Shaping a nanobody against ribosomal protein uS8c

A phenylalanine on a helix was the most distinctive residue of the site studied on uS8c, a small ribosomal subunit protein from Karenia. The site also took in strands of mixed polar and nonpolar character and a largely aliphatic loop.

Target sequence: MMVSDPVSDLFTRIRNAAMRKNKILTVPSTPISRGVAQILFDYNVLDDLQESIELALQKNSPNTLYLSLAYGGGRARTPKLKNIQRLSRPGARKYCKSKRIPRATKGPSILILSTSSGIMTGLQAQKQNLGGEALGYFTC

Starting nanobody (VHH) sequence: QVQLQESGGGLVQPGGSLRLSCAASGDRFVLSESGWYRQSPGKQRELVATITGFGTAEHVYSVKGRFTISRENAKNAWYLQMNSLKPEDTGVYYCHARPLTGPGSWGQGTQVTVSS

The two are predicted to dock like this:
């Protein structure tokens, strides 16, 4: 069986949790999931973000990331996350040079890149003059 | 770019108490682990206690029962309550923070002196 796309799985889980109006989503803590979650937290898509760590005296267990999804006030309880979509995938990776990042962020979308310096938004990568793999985008 | 500021050190008699505070500031961030370290004269910096965002705490054996680490997530602050202080607790105490992403940060240190 082919290995599934972990980034696509992450985005789908976040999108589904927001559609279902779940308060908490848990995912394995990885460099990618931590980076994506931090960006979503910075943009108030999440209202809380925590990592469960097994301390040195216990057997090593995978860390878990707890994403608390943010919703608008009032009775509609509309998710702050409007959309999140995968752009690159194993068989069709998509890369952005730093000077092309403004074109990839047309409208209210926030681009998520994987760069040599970590997971960051298109705006952050542009400021650092970095290119990278375009993982996806979100709107909020 | 997490910035840390310690407070609460000082001179105290054996058996006394001190409460150290560390406040983290900077851009919006999530701390995955925070803690206290100390450096006694002539020795290397050593761990004293750590605490996670969920309040799971760990203390080194030499301070168990006497020191208690706690954390206030809303303020991005954590504390070390030090009771029953002994002369061997003398040293410079440093707070340390490990953000969810990026490198860890150290405070500048606060002196704790336990002397009669």
């Amino acid at each position: 069986m082919m290995v599934s796309d972990p980034v696509s799985d992450l985005f789908t889980r976040i999108r589904n949790a927001a559609m279902r109006k779940n308060k908490i989503l848990t995912v394995p803590s990885t460099p990618i999931s931590r980076g994506v979650a931090q960006i979503l937290f910075d943009y108030n898509v999440l209202d809380d973000l925590q990592e469960s760590i097994e301390l040195a005296l216990q057997k090593n267990s995978p860390n878990t990331l707890y994403l608390s999804l943010a919703y608008g006030g009032g009775r509609a309880r509309t998710p702050k996350l409007k959309n999140i979509q995968r752009l690159s995938r194993p068989g069709a990776r998509k890369y952005c040079k730093s000077k092309r990042i403004p074109r990839a962020t047309k409208g209210p979308s926030i681009l998520i890149l994987s760069t040599s310096s970590g997971i960051m938004t298109g705006l952050q990568a542009q400021k650092q003059n970095l290119g990278g793999e375009a993982l996806g985008y979100f709107t909020c | 770019q997490v910035q840390l500021q310690e407070s609460g050190g000082g001179l105290v008699q054996p058996g006394g108490s001190l409460r150290l505070s560390c406040a983290a500031s900077g851009d919006r961030f999530v701390l995955s682990e925070s803690g206290w370290y100390r450096q006694s004269p002539g020795k290397q910096r050593e761990l004293v206690a750590t605490i996670t965002g969920f309040g799971t705490a760990e203390h080194v054996y030499s301070v168990k029962g006497r020191f208690t680490i706690s954390r206030e997530n809303a303020k991005n602050a954590w504390y070390l309550q030090m009771n029953s202080l002994k002369p061997e607790d003398t040293g410079v105490y440093y707070c340390h923070a490990r953000p969810l992403t990026g490198p860890g940060s150290w405070g500048q240190g606060t002196q704790v002196t336990v002397s009669s």

Numbering is sequential along each chain and follows no antibody scheme. All structures and binding effects came from computation, not measurement. Each variant was made from, and compared with, the best design so far, called the template.

1. R28M+T50V+R98L altered all three binding loops. In CDR1, Arg28 had rested on target Phe41 and hydrogen-bonded to its backbone and to Asn44. Thr50 (CDR2) had grazed target Leu55, and Arg98 (CDR3) Glu51 and Ile53. Were the binder to take on these swaps, the predicted result would be weaker binding. No reliable pose emerged. Methionine cannot replace arginine's hydrogen bonds, although its share of the loss was not isolated.

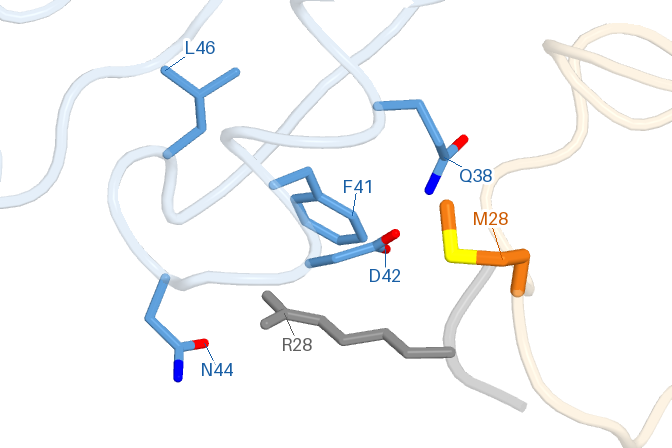
R28M laid onto the template's pose near target Phe41 and Asn44, with the old side chain gray, the new one orange and target residues blue. The close-ups each come from a single predicted structure, whose polar contacts are dashed; only those that persist from model to model count as bonds in the text.

2. R28V+F29Y+V30L changed the binder's Arg28 again, along with Phe29, which had brushed target Gln38 and Phe41, and Val30, which had lain against Phe41 and Leu49. In this variant, modelled binding was weaker than in the template. The new contacts were uncertain, but the removal of Arg28's polar tip may again have contributed.

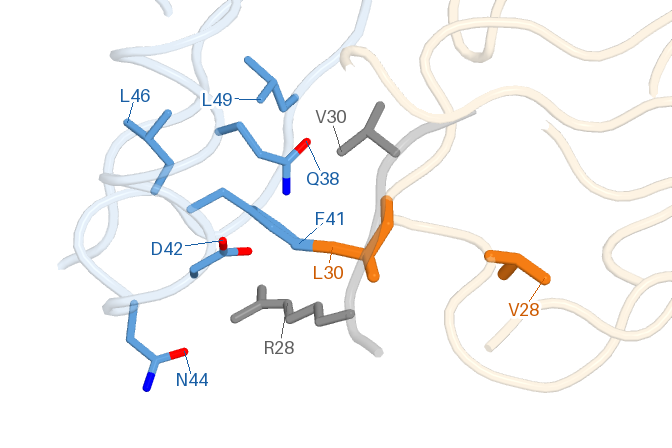
V30L and R28V near target Phe41, Asn44 and Leu49.

3. L100N replaced a CDR3 leucine nestled among target Arg34, Leu49, Glu51 and Leu65. The prediction flagged a possible loss of affinity. The binder could not be placed reliably, perhaps because a polar amide covered the target's leucines poorly.

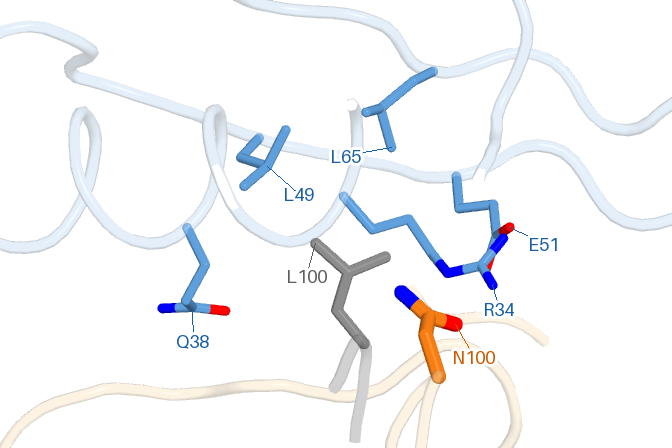
L100N on the template's pose, with target Arg34, Leu49, Glu51 and Leu65.

4. L100W put a large indole where the same leucine had met that patch. The computed binding call was a loss. No dependable pose was found, but the result suggested that the patch required a particular shape as well as hydrophobicity.

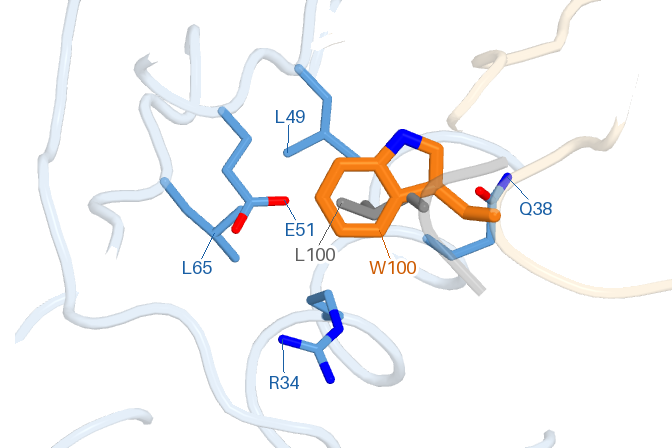
L100W beside target Arg34, Leu49, Glu51 and Leu65.

5. F54M exchanged a CDR2 ring, which had covered target Gln50, Glu51, Ser52 and Tyr66, for a flexible chain. With this swap, binding would be expected to stay about the same. Met54 retained only the Gln50 contact, while the binder's Ser32 gained a hydrogen bond to target Glu51 and its Glu33 settled against Ile53. These changes may have offset one another, and the template was kept.

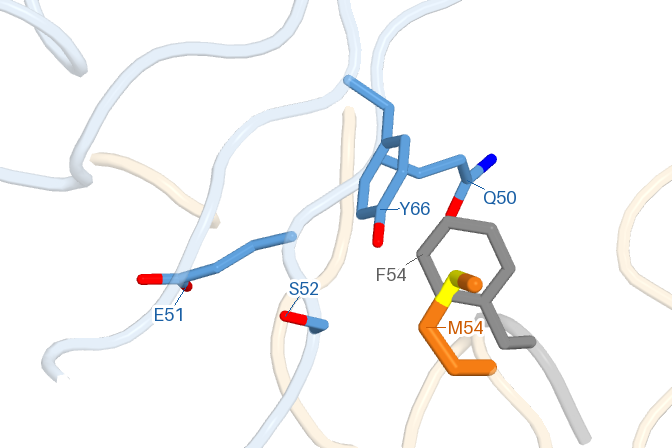
F54M with target Gln50, Glu51, Ser52 and Tyr66.

6. E33R+L100G+T101S reversed a CDR1 charge at the edge of target Ile53 and Leu55, removed Leu100's side chain from its patch, and trimmed Thr101, which had leaned on target Arg34. The variant was predicted to bind more weakly than the template and had no trustworthy pose. Lost CDR3 packing was a plausible cause, though inseparable from the charge reversal.

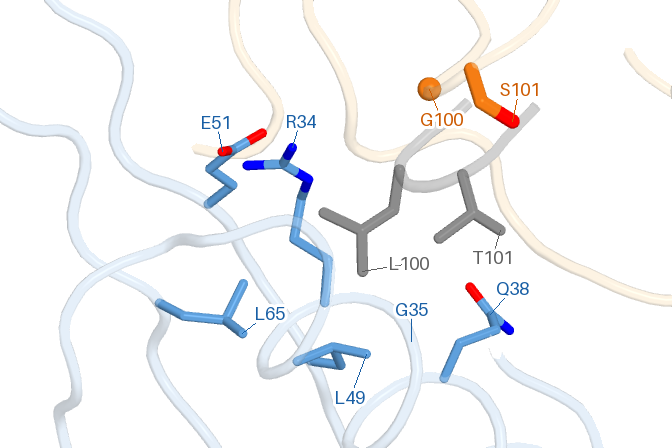
L100G and T101S on the template's pose, near target Arg34, Leu49 and Glu51.

7. T56M lengthened a CDR2 residue that had only skimmed target Leu55. A possible drop in affinity was predicted. With no reliable structure, the contacts offered no explanation.

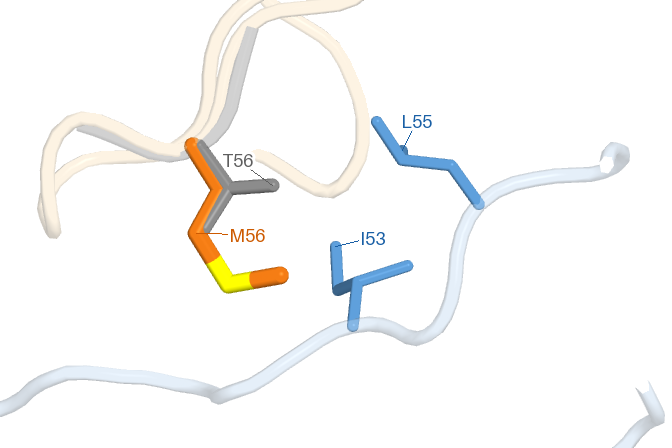
T56M on the template's pose, beside target Ile53 and Leu55.

8. F54V+A57P+R98M shrank the residue covering target Gln50 to Ser52 and Tyr66. It also replaced Ala57 in CDR2, which had grazed target Leu55, and Arg98, which had bordered Glu51 and Ile53. The modelled verdict was a loss, and the pose was unresolved. Proline may have strained CDR2, or the arginine's charge may have mattered, but no single swap could be blamed.

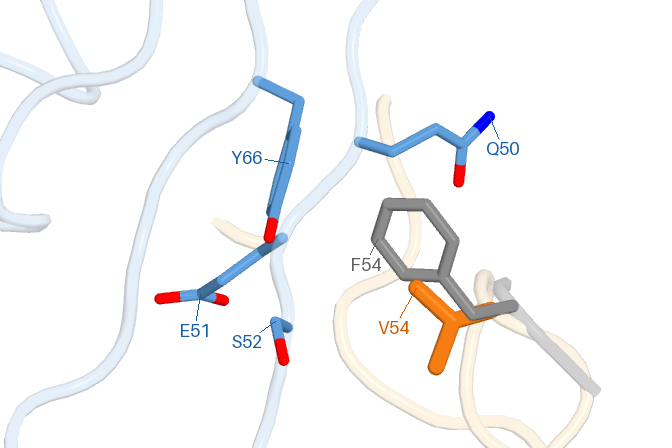
F54V on the template's pose, with target Gln50, Glu51, Ser52 and Tyr66.

9. R98E reversed the charge of the CDR3 arginine that had lightly touched target Glu51 and Ile53. Were the binder to adopt it, binding would be expected to weaken. No firm pose was obtained, although repulsion between the new carboxylate and Glu51 was a reasonable inference.

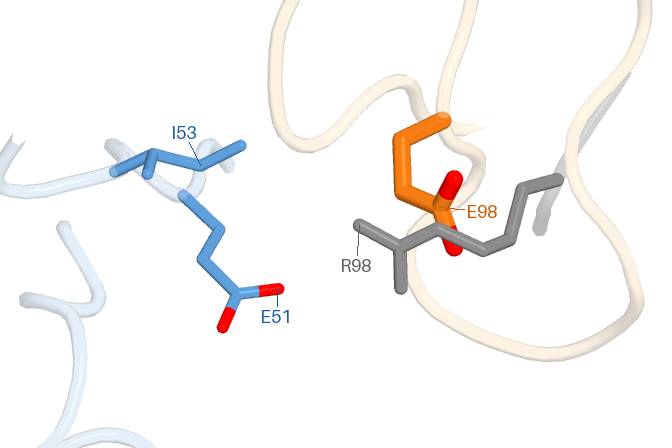
R98E near target Glu51 and Ile53.

10. F54V, now alone, replaced the ring lying across target Gln50, Glu51, Ser52 and Tyr66. In this variant, predicted binding was stronger, and it became the template. Val54 kept Ser52 and Tyr66, and the binder's Ser32 gained a hydrogen bond to target Glu51. Methionine had allowed that bond too, so valine's advantage may have lain in doing so while holding Ser52 and Tyr66. The loss in variant 8 thus appeared to involve the accompanying swaps.

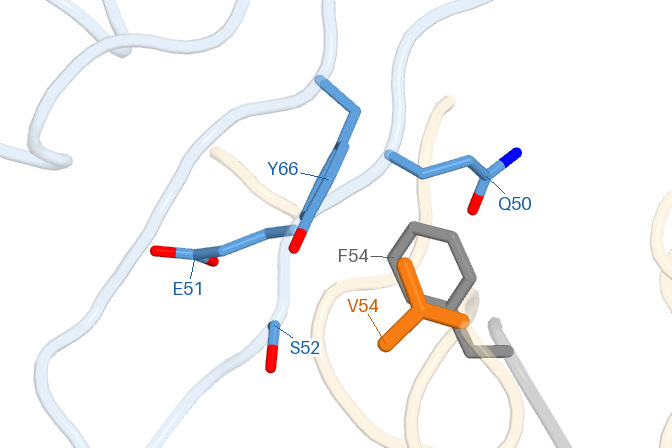
F54V beside target Gln50, Glu51, Ser52 and Tyr66.

11. E58F placed an aromatic ring where a CDR2 glutamate had rested on target Leu55 and Leu57. The prediction flagged a large loss of affinity, and the binder had no settled position. Despite the neighbouring leucines, this loop may have suited a slimmer side chain able to accept hydrogen bonds from its backbone.

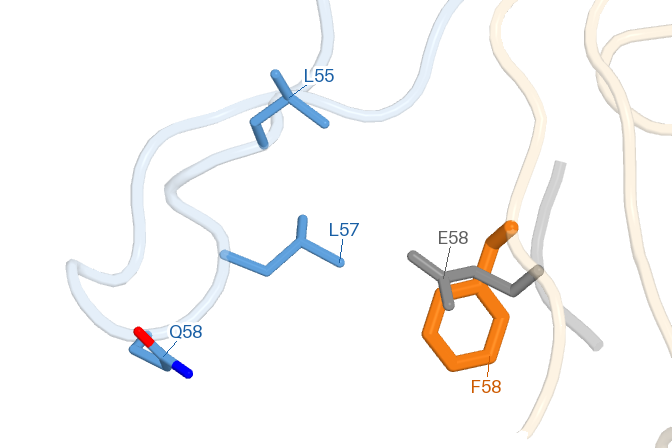
E58F near target Leu55, Leu57 and Gln58.

12. F29I substituted a branched aliphatic chain for a CDR1 ring in marginal contact with target Phe41. The computed call was a large gain, and the swap was carried forward. Ile29 itself still scarcely reached Phe41. However, the binder's Arg28 gained a backbone hydrogen bond to target Gln38, and its Glu58 bonded to the backbone of target Ala56 and Leu57. The benefit was probably indirect, perhaps through a reseating of CDR1 that adjusted the whole interface.

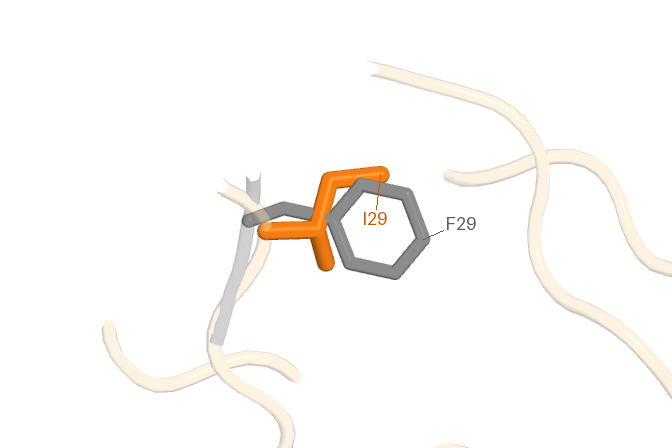
F29I, with no target residue close enough to be drawn.

13. I29T+G53F+T101I changed Ile29 at the fringe of target Phe41, a CDR2 glycine that had skirted Gln50 and Glu51, and the threonine lying on Arg34. Together these swaps would be expected to weaken binding greatly. No credible pose remained. A ring in place of glycine may have crowded the target strand, although either other swap could have contributed.

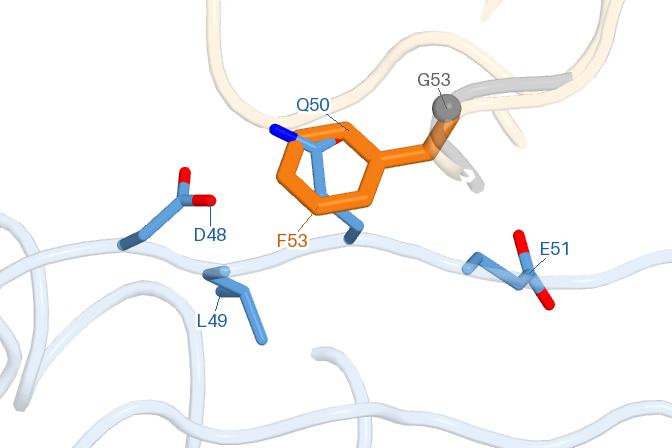
G53F on the template's pose, with target Asp48, Leu49, Gln50 and Glu51.

14. R28K+E33L+A57N revisited Arg28, which by then lay on target Phe41 and hydrogen-bonded to Gln38, Asn44 and the backbone of Phe41 and Leu46. Glu33 had rested on target Ile53, and Ala57 had grazed Leu55 and Gln58. The variant was modelled as binding more strongly and became the template. Lys28 lost the Leu46 bond, kept the rest and added contact with Asp42. Leu33 stayed on Ile53, and the backbone of Asn57 hydrogen-bonded to Gln58. A positive charge beside Asp42, a nonpolar partner for Ile53 and the new bond could each have helped, but none was tested alone.

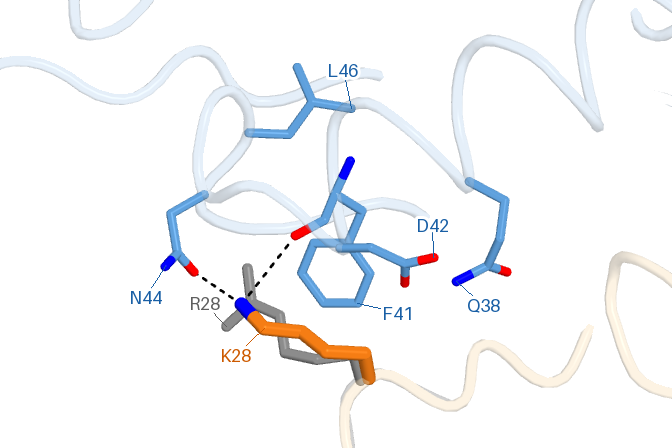
R28K among target Gln38, Phe41, Asp42, Asn44 and Leu46.

15. S32P replaced the CDR1 serine that had touched and hydrogen-bonded to target Glu51. The computation flagged a steep loss of affinity and gave no reliable pose. Proline donates no hydrogen bond and restricts the backbone, and either property could have been responsible.

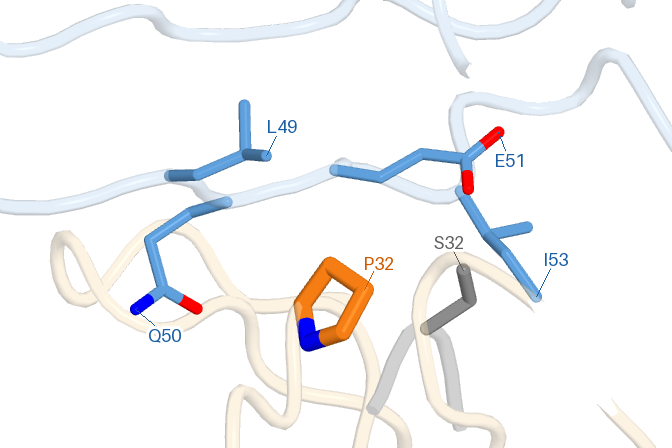
S32P near target Leu49, Gln50, Glu51 and Ile53.

16. L100F introduced a ring where the CDR3 leucine had fitted against target Arg34, Leu49 and Glu51. The predicted call was a large loss. New contacts could not be assigned, but as with tryptophan, a rigid aromatic group probably matched the patch less well than leucine.

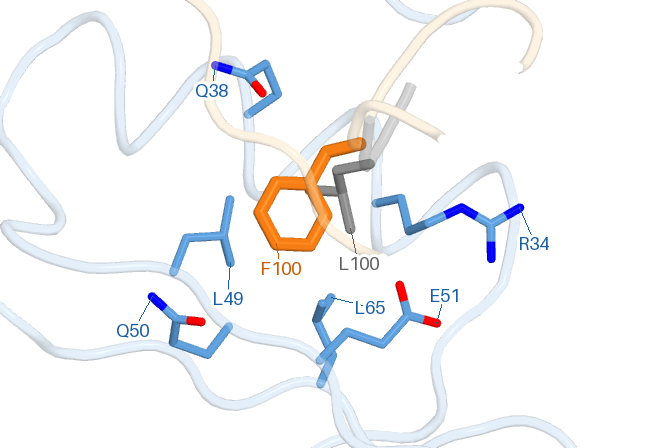
L100F beside target Arg34, Leu49, Glu51 and Leu65.

The best design overall was variant 14, which carried R28K+F29I+E33L+F54V+A57N and was predicted to bind far better than the starting nanobody.

Final sequence: QVQLQESGGGLVQPGGSLRLSCAASGDKIVLSLSGWYRQSPGKQRELVATITGVGTNEHVYSVKGRFTISRENAKNAWYLQMNSLKPEDTGVYYCHARPLTGPGSWGQGTQVTVSS

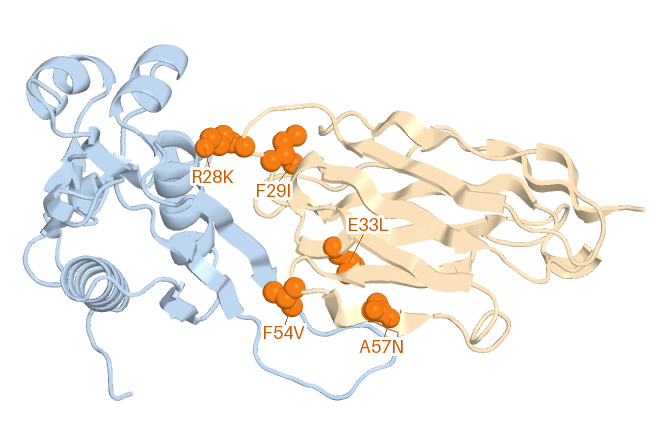
The final complex, with the target pale blue, the binder pale orange and the side chains that differ from the start as orange spheres.

The predictions favored a binder that engaged the helix, strands and loop together. At the helix, they favored a long, positively charged hydrogen-bond donor at binder position 28, reaching target Phe41, Asp42 and Asn44. Beside it, Val30 covered target Phe41 and Leu49, and isoleucine was much preferred to phenylalanine at position 29. Along the strands, the favored arrangement had Ser32 bonded to target Glu51, a compact Val54 on Ser52 and Tyr66, Leu100 on Arg34, Leu49 and Glu51, and Thr101 on Arg34. At the loop, the binder's Leu33 met target Ile53, Thr52 and Thr56 met Leu55, and Glu58 and the Asn57 backbone supplied hydrogen bonds.

The predictions disfavored aromatic residues or asparagine at binder position 100, phenylalanine at 58, proline at 32, glutamate at 98 and methionine at 56. Uncharged residues at 28 and bulk at 53 were also suspect, though tested only in combination. Overall, modelled binding favored modest aliphatic side chains and preserved hydrogen bonds over added aromatic bulk.